# A nanobody on the strands of a PilZ domain: edits at the interface

The surface covered here is a run of β-strands with part of a helix beside it. The strands offer a mixed face: basic Arg15 and Arg17, acidic Glu50, Glu54 and Glu63, greasy Phe52 and Phe53, and a stretch from Arg62 to Thr67 whose backbone is open to hydrogen bonding. The helix adds Ile93 and Tyr96. The target is a PilZ domain-containing protein from Hydrogenovibrio, and the binder is a nanobody.

Target sequence: MLFNNPSVHTERAARVRGQTVTVDAVLTEISISGVVVISPKRASIGTRVEVFFEIPAKGYFRELSTTGFVEHFHSADNGFLLGIRFEDVPDEIKDYIQDFIDYKERLHQLGKKTHHKPDNS

Starting nanobody: QVQLQESGGGLVAAGGSLRLSCAASGNFDDRYVMGWYRQAPGKERELVASIGVLGNTEYADSVKGRFTISRDNAKNTVYLAMASLKPEDTAVYYCAAGLLPPGTVFERRESSFDYWGQGTQVTVSS

A model of the two together, with the target as the first chain:
């Protein structure tokens, strides 16, 4: 669960653009309401950011840009874990994110049955 | 208002190599998806390669393993390294850029690219 919506874990490149600094980050969790990233720099709660990421959805890789606010952070071994809640996400983007979540959940169920997890991030 | 200028085209023998460059200027930043298209005489313009905001690449099947797209954001420049060139690669090569603004999705198709260079000729002799 992320921001009270179903979420999936992943490991994908992301970019977080603040007002003065842009950083390359790692997307580790996604829901239709937001993301978790590992960032090399901290950000205060309430900071407005743009988040860029790419997911496979509806047959193609979809390169997405969203805006959101930092709602959580804590230190991690590789930097800072930032929880970013999306603002005003268009329905099209929600649909792509939901399709990706559904796909990842189907793969997780298949992995349980085979006792092997495909490498598919 | 983005301006794109290609360079590096020319005549090369089959099996040879070329590197194309595309310098971007104007109101350009790291939000642009960049691509190379080509058009041979009498044919429709086709995607050759594209590179996204995060560096993810996509190639036409006809060039996979032979061509490499890369970008240098510090120089606002995109490159296409072409190896093992064939006469079928003869075309005008166009650099293209498309913006990915907040709240949007980029689909890698010709209509998504808003800005285009004037093109550079590549001729591969047999």
């Amino acid at each position: 669960m992320l921001f009270n919506n179903p979420s999936v874990h992943t490991e994908r490149a992301a970019r977080v653009r603040g007002q003065t600094v842009t950083v390359d980050a790692v997307l580790t969790e996604i829901s239709i309401s937001g993301v978790v990233v590992i960032s090399p720099k901290r950000a205060s709660i309430g900071t407005r950011v743009e988040v860029f990421f790419e997911i496979p959805a509806k047959g193609y890789f979809r390169e997405l840009s969203t805006t959101g606010f930092v709602e959580h952070f804590h230190s991690a071994d590789n930097g800072f874990l930032l929880g970013i809640r999306f603002e005003d996400v268009p329905d099209e983007i929600k649909d792509y994110i939901q399709d990706f979540i559904d796909y990842k959940e189907r793969l997780h169920q298949l992995g349980k049955k085979t006792h092997h997890k495909p490498d598919n991030s | 208002q983005v301006q794109l200028q290609e360079s590096g085209g020319g005549l090369v023998a089959a099996g040879g190599s070329l590197r194309l460059s595309c310098a971007a200027s104007g109101n350009f930043d790291d939000r642009y998806v960049m691509g190379w298209y080509r058009q041979a005489p009498g044919k429709e313009r086709e995607l050759v390669a594209s590179i996204g905001v995060l560096g993810n690449t996509e190639y036409a099947d006809s060039v996979k393993g032979r061509f490499t797209i890369s970008r240098d954001n510090a120089k606002n420049t995109v490159y296409l390294a072409m190896a093992s060139l064939k006469p079928e690669d003869t075309a005008v090569y166009y650099c293209a850029a498309g913006l990915l603004p907040p709240g949007t999705v980029f689909e890698r198709r010709e209509s998504s690219f808003d800005y285009w260079g004037q093109g550079t000729q590549v001729t591969v002799s047999s």

Residues are numbered sequentially along each chain, not by an antibody scheme. All structures and outcomes below are computed, not measured, so real binding could turn out differently.

In the starting model, three loops share the work. In CDR1, binder Asp29 pairs with target Arg17, and binder Arg31 pairs with target Glu50. In CDR2, binder Leu54 sits against target Ala14, Arg15, Phe52 and Phe53, while binder Asn56 hydrogen-bonds to target Glu54. In CDR3, the backbones of binder Gly103, Thr104 and Phe106 bond to those of target Ser65 and Glu63, binder Val105 packs among target Arg62, Leu64, Ile93 and Tyr96, and binder Glu107 and Arg108 form salt bridges.

Each variant below is compared with the parent, meaning the best design up to that point. The first parent is the starting nanobody.

## Arg109→Asn

What happens when Arg109, late in CDR3, gives up its positive charge for a neutral polar side chain?

Arg109→Asn has no clear predicted effect, and the parent stays. Neither Arg109 nor Asn109 makes a steady contact with the target, which fits the flat result. The salt bridge between binder Glu107 and target Arg62 does disappear from the model, apparently at little cost.

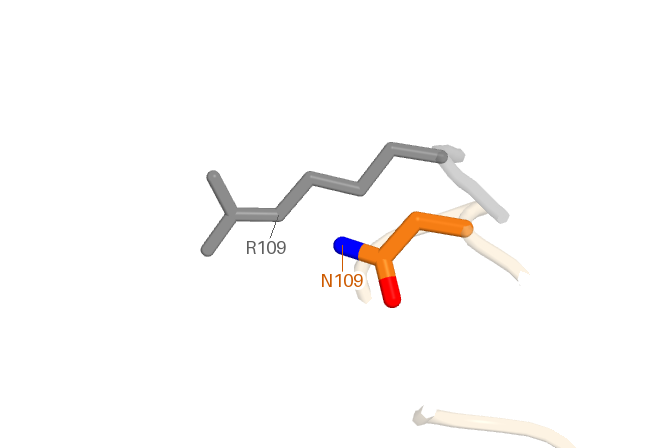
Close-up of Arg109→Asn, with the old side chain gray, the new one orange and the target's residues blue; no target residue is close enough to be drawn. Each close-up shows one of several predicted models, with close polar atoms joined by dashes; the text goes by what most predictions agree on, which may be fewer bonds.

## Thr104→Ser

Can CDR3 residue 104 lose one methyl group and keep its hydroxyl without consequence?

Thr104→Ser is predicted to bind better, and it becomes part of the new parent. The backbone hydrogen bond to the backbone of target Ser65 is present before and after. The only listed change is a loss, the packing of binder Pro102 on target Thr67, so the contacts do not explain the gain. The smaller side chain may simply suit this spot.

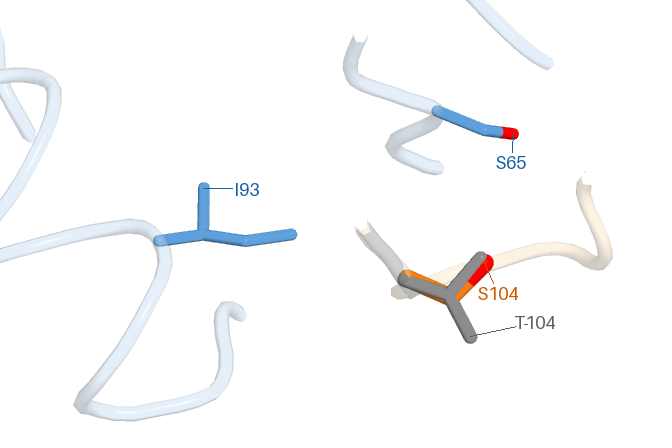
Close-up of Thr104→Ser, with target Ser65 and Ile93 drawn.

## Val105→Trp

Would a large aromatic ring do more than a compact valine at CDR3 residue 105?

Val105→Trp brings a predicted loss, so the parent is kept. Valine packs on target Arg62, Leu64, Ile93 and Tyr96. Tryptophan still meets Ile93 and Tyr96 and adds Glu92, but it gives up Arg62 and Leu64. The likely reason is size: the site seems to take a small hydrophobic group more readily than a bulky one.

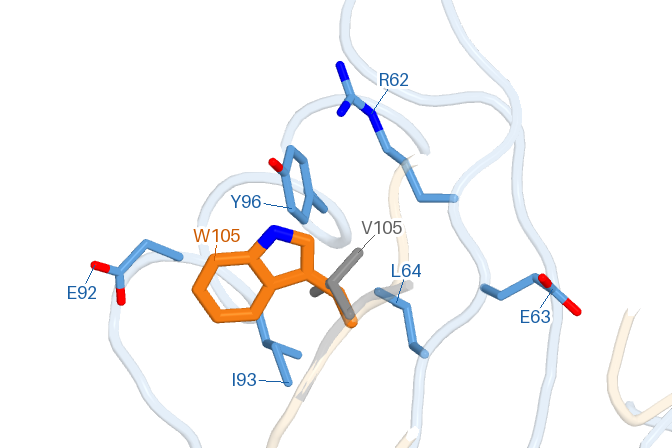
Close-up of Val105→Trp, with target Arg62, Glu63, Leu64, Glu92, Ile93 and Tyr96 drawn.

## Arg108→Thr

How much rests on the positive charge of CDR3 residue 108, if a short, neutral threonine replaces it?

The predicted effect of Arg108→Thr is strongly negative, and the parent stands. In the parent, Arg108 forms salt bridges with target Glu54 and Glu63. With threonine, the model no longer settles on a binding arrangement it can trust, so no new contacts can be read. Losing the only basic partner listed for these two acids is a plausible cause.

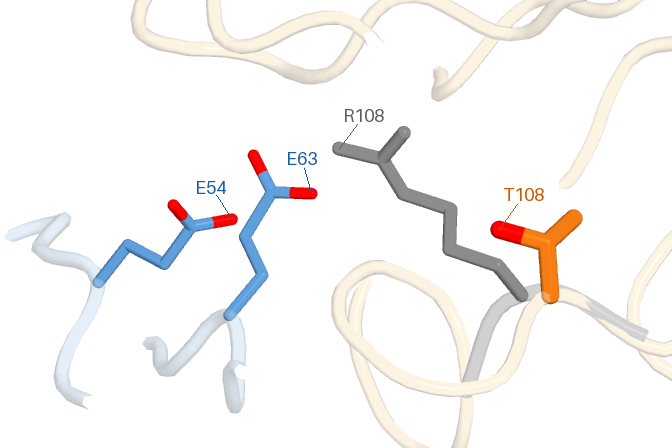
Close-up of Arg108→Thr, the variant laid onto the parent's pose, with target Glu54 and Glu63 drawn.

## Glu107→Leu

Next door, what follows from turning an acidic side chain into a greasy one?

Glu107→Leu leaves predicted binding about where it was, and the parent does not change. Glu107 has a salt bridge with target Arg62 but also lies close to target Glu92, which carries the same charge. Leu107 packs on Arg62 instead. An attraction and a repulsion vanish together, which may be why the balance hardly moves.

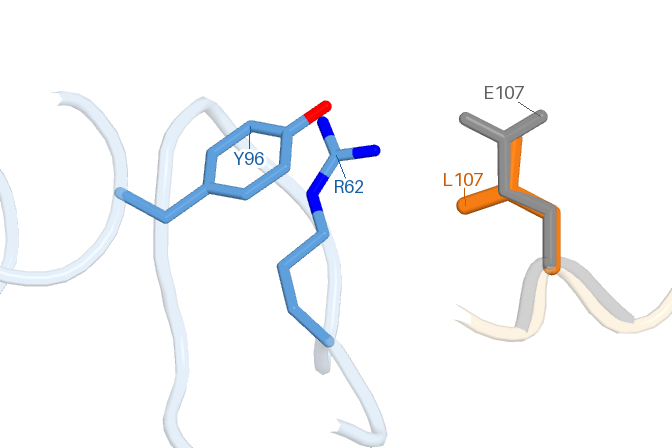
Close-up of Glu107→Leu, with target Arg62 and Tyr96 drawn.

## Ser104→Trp

Residue 104 now carries a serine. What if the largest natural side chain takes its place?

Ser104→Trp is predicted to bind far worse, and serine is retained. The backbone bond to target Ser65 survives, and no other contact is recorded as lost, so the contact list is silent on the cause. Bulk is the natural suspect, given that trimming threonine to serine here came with a gain.

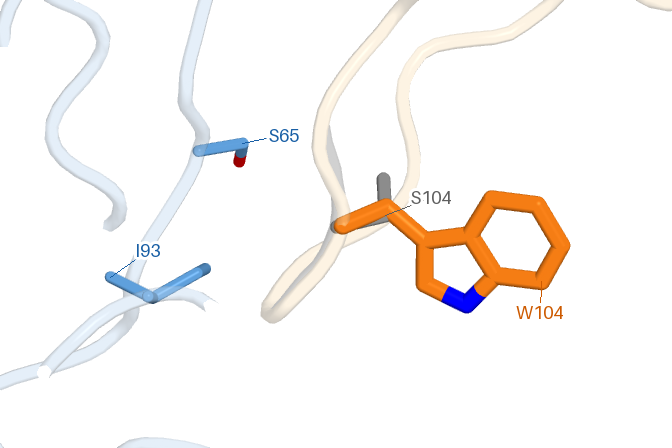
Close-up of Ser104→Trp, with target Ser65 and Ile93 drawn.

## Gly52→Tyr

Tyrosine is a common contact residue in antibody loops. Does it help at CDR2 residue 52, where the parent has no side chain at all?

Gly52→Tyr causes a large predicted loss, and the parent remains. Glycine makes only slight contact with target Glu63. Once tyrosine is there, the modelled complex loses its reliable placement. The inference is one of size: there may be no room for a big side chain at this point in the loop.

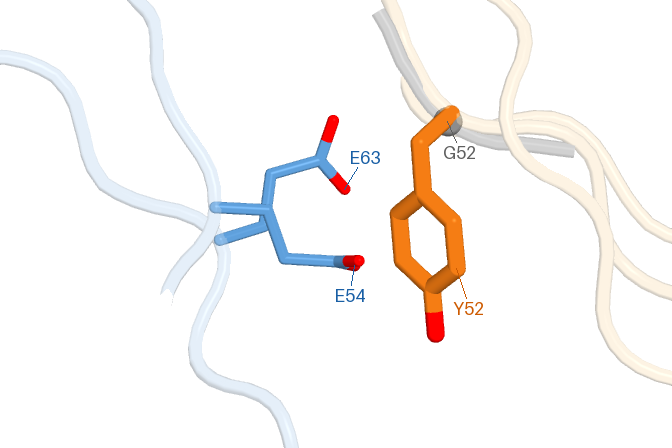
Close-up of Gly52→Tyr, the variant laid onto the parent's pose, with target Glu54 and Glu63 drawn.

## Asn56→Leu, Glu58→Arg and Glu107→Leu

Three edits now arrive together: in CDR2, a polar residue turns greasy and an acid turns basic, while CDR3 again exchanges Glu107 for leucine. What is their joint effect?

Asn56→Leu, Glu58→Arg and Glu107→Leu together give a predicted gain, and all three are carried forward. Asn56 had hydrogen-bonded to target Glu54; Leu56 packs on Glu54, Phe61 and Glu63. Glu58 had no steady contact, whereas Arg58 packs on target Tyr60. Leu107 makes only light contact with target Arg62 and Tyr96. Elsewhere, binder Leu54 gains packing on target Ala13 and Glu54, Pro102 regains target Thr67, and Arg108 loses its salt bridge with Glu54.

A basic residue in place of an acidic one may suit this Glu-rich edge, but the variant cannot say which edit deserves the credit. Glu107→Leu alone had been neutral in the earlier parent.

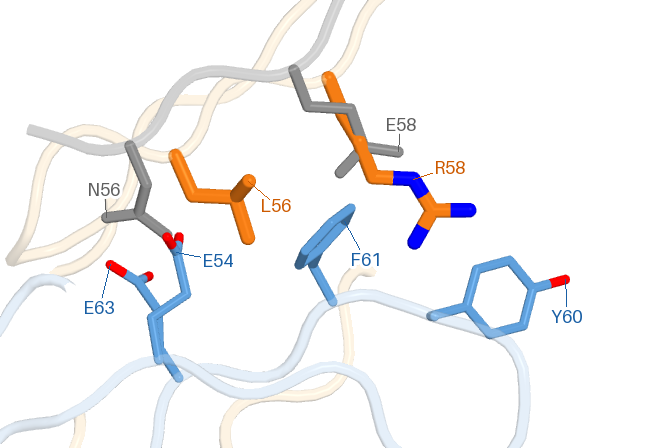
Close-up of Asn56→Leu and Glu58→Arg, with target Glu54, Tyr60, Phe61 and Glu63 drawn.

## Leu54→Lys

How does CDR2 residue 54 respond when leucine becomes a long, positively charged lysine?

Leu54→Lys is predicted to bind far worse, so leucine stays in the parent. Leu54 packs on target Ala13, Ala14, Arg15, Phe52, Phe53 and Glu54, and its backbone hydrogen-bonds to Glu63. With lysine, the model offers no dependable pose. A charge is a poor match for the alanines and phenylalanines, and a positive one also faces Arg15.

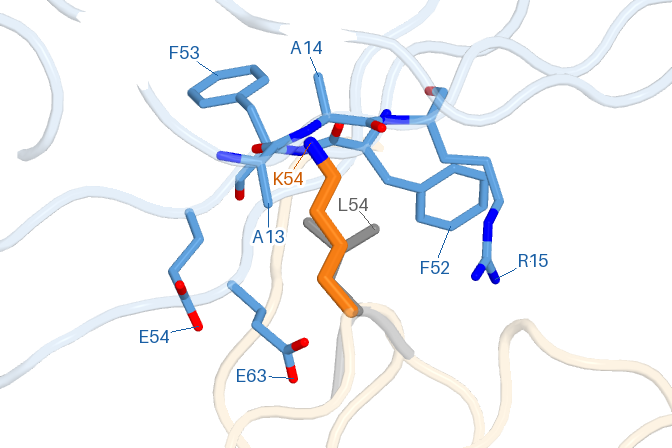
Close-up of Leu54→Lys, the variant laid onto the parent's pose, with target Ala13, Ala14, Arg15, Phe52, Phe53, Glu54 and Glu63 drawn.

## Asp29→Tyr

Could an aromatic side chain stand in for the acid at CDR1 residue 29?

For Asp29→Tyr the predicted effect is negative, and large; the parent keeps its aspartate. Asp29 forms a salt bridge with target Arg17, while Tyr29 makes no steady contact with the target. Tyrosine carries no negative charge to offer the arginine, which probably accounts for much of the loss.

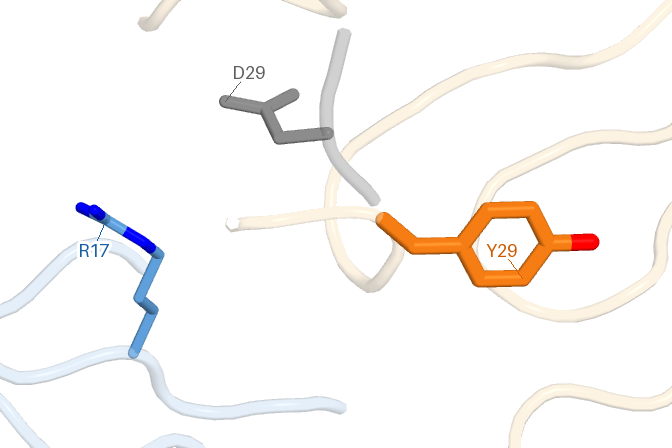
Close-up of Asp29→Tyr, with target Arg17 drawn.

## Leu54→Asp

Back at residue 54, does a short negative side chain fare any differently from the long positive one?

Leu54→Asp also comes with a large predicted loss, and the parent is unchanged. The contacts at stake are those described for lysine, and again the model cannot place the complex with confidence. Since charges of both signs fail in the predictions, the sign seems to matter less than the loss of a hydrophobic side chain.

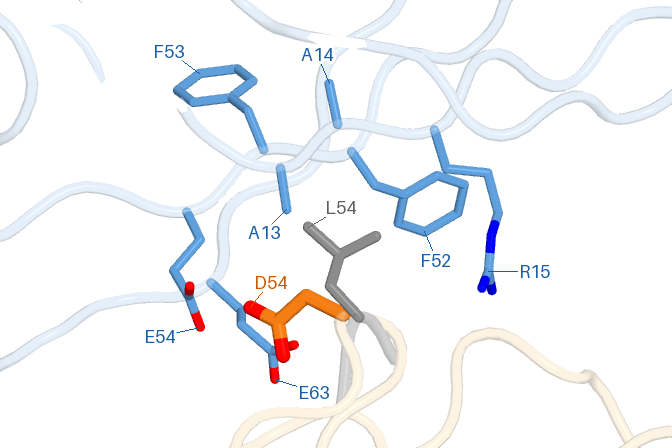
Close-up of Leu54→Asp, the variant laid onto the parent's pose, with target Ala13, Ala14, Arg15, Phe52, Phe53, Glu54 and Glu63 drawn.

## Leu56→Asn

The parent carries Leu56 beside Arg58. What happens if residue 56 alone returns to asparagine?

Leu56→Asn is predicted to bind better, and this variant becomes the parent. Leu56 packs on target Glu54, Phe61 and Glu63; Asn56 hydrogen-bonds to both glutamates. Arg58 now forms a salt bridge with Glu54, Leu100 reaches target Leu64, and Leu107 packs on target Tyr60. In exchange, the backbone bonds from binder Val53 and Leu54 to Glu63 are lost, as is Leu54's packing on Glu54. A polar side chain plausibly suits the two acids better than a greasy one.

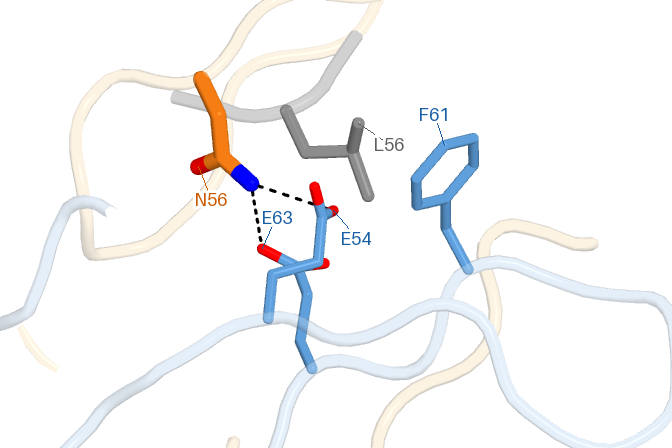
Close-up of Leu56→Asn, with target Glu54, Phe61 and Glu63 drawn.

## Arg108→Val

In this newer parent, is the charge at CDR3 residue 108 still needed, or will valine serve?

Arg108→Val is predicted to bind about as well as the parent, which is kept. Arg108's salt bridge with target Glu63 goes, and Val108 has no steady contact. The backbones of Val53 and Leu54 bond to Glu63 again, and Leu54 packs on it, while Asn56 loses its bond to Glu63 and Arg31 its packing on target Phe52. The contrast with threonine may reflect Arg58, which now supplies a positive charge to Glu54, though the two parents differ in other ways too.

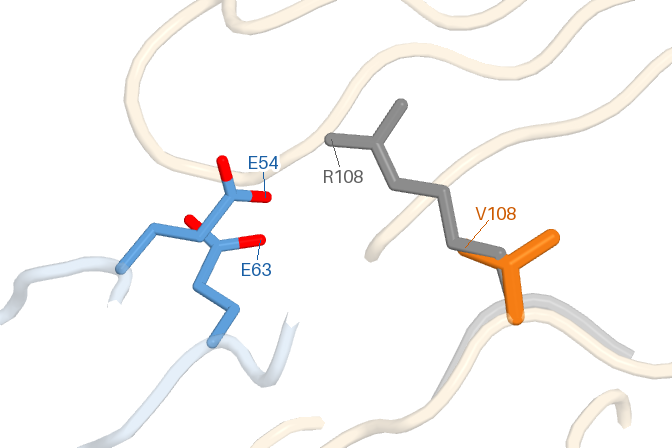
Close-up of Arg108→Val, with target Glu54 and Glu63 drawn.

## Ser104→Phe

Does residue 104 accept an aromatic ring smaller than tryptophan's?

Ser104→Phe gives a predicted loss, and serine stays. The backbone bond to target Ser65 holds once more, while binder Leu107 no longer packs on target Tyr60. As with tryptophan, excess size is the simplest inference.

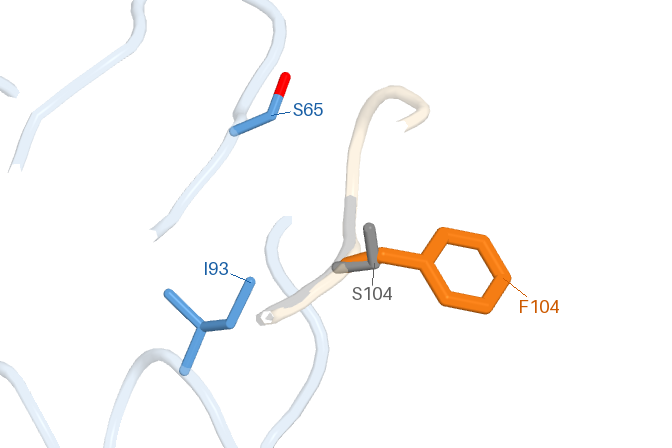
Close-up of Ser104→Phe, with target Ser65 and Ile93 drawn.

## Leu107→Phe

Leucine and phenylalanine are both hydrophobic. Is the larger, aromatic one an advantage at CDR3 residue 107?

Leu107→Phe is predicted to bind worse, leaving the parent in place. Both side chains pack on target Tyr60, and no other contact changes, so the contacts give no reason for the drop.

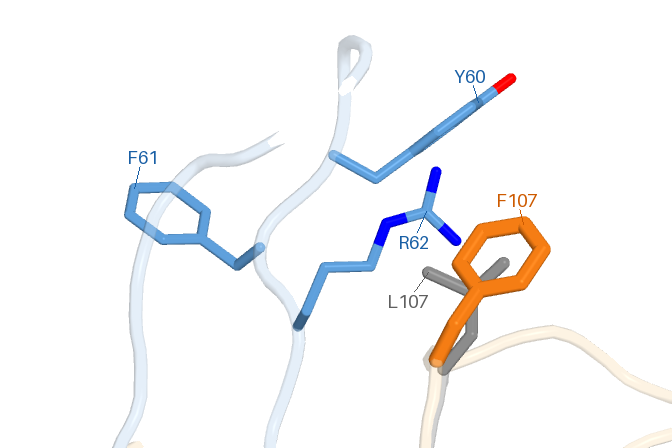
Close-up of Leu107→Phe, with target Tyr60, Phe61 and Arg62 drawn.

## Pro101→Leu

What if the rigid proline at CDR3 residue 101 becomes a flexible leucine?

Pro101→Leu makes no clear difference to predicted binding, and the parent is retained. Proline only grazes target Ser65; leucine grazes Ser65 and Glu50. With so little contact either way, a small effect is unsurprising.

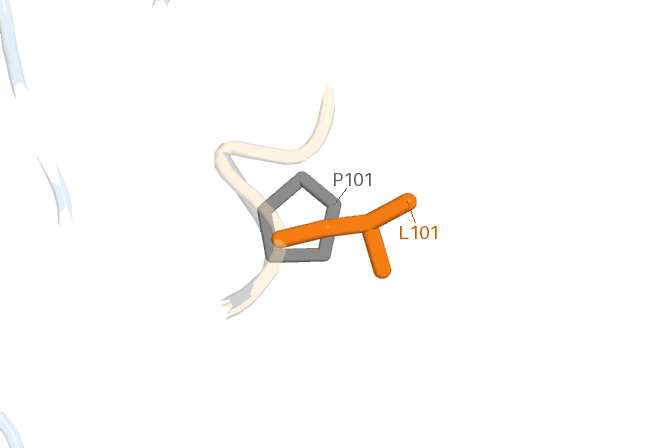
Close-up of Pro101→Leu; no target residue is close enough to be drawn.

## The design that remains

The best design is the parent that arose from Leu56→Asn. It differs from the starting nanobody by Glu58→Arg, Thr104→Ser and Glu107→Leu, with residue 56 back to its original asparagine. It is predicted to bind far better than the start.

Final nanobody: QVQLQESGGGLVAAGGSLRLSCAASGNFDDRYVMGWYRQAPGKERELVASIGVLGNTRYADSVKGRFTISRDNAKNTVYLAMASLKPEDTAVYYCAAGLLPPGSVFLRRESSFDYWGQGTQVTVSS

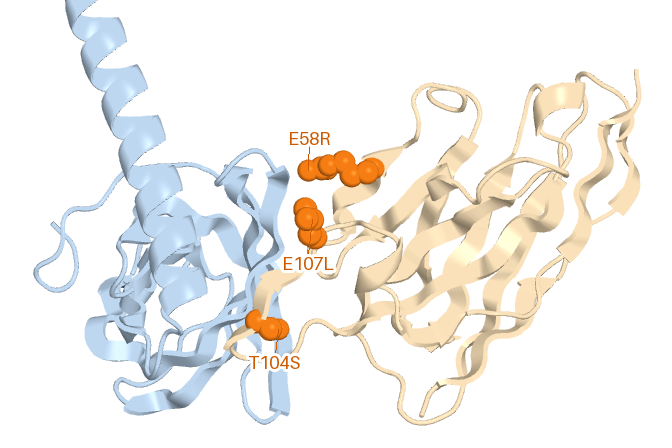
The whole final complex, with the target pale blue, the binder pale orange, and the side chains that differ from the start shown as orange spheres.

## What this target wants from a binder

The predictions favor a hydrophobic anchor at binder residue 54, set against target Ala14, Arg15, Phe52 and Phe53; lysine and aspartate both fail there. They also favor an acid in CDR1 facing the target's arginines. Asp29 plays that part in the parent where tyrosine was tried, and in the final model Asp30 pairs with Arg15 and Arg17.

Around target Glu54 and Glu63, polar and basic side chains look best. Asn56 is preferred to leucine when Arg58 is present. Arg58 itself probably helps, but it was never tested alone. Arg108 seemed essential in an early parent and replaceable in a later one, so its value appears to depend on its surroundings.

Along target Ser65, the CDR3 backbone makes the contact, and residue 104 should stay small: serine is favored over threonine, phenylalanine and tryptophan. Residue 105 suits valine better than tryptophan against Arg62, Leu64, Ile93 and Tyr96. At residue 107, leucine is tolerated and phenylalanine disfavored. Glycine is the safer choice at residue 52, where tyrosine is predicted to be costly. Residues 101 and 109 matter little in the changes tried. Overall, the predictions advise against charge on the greasy patch and added bulk where the loops already fit closely.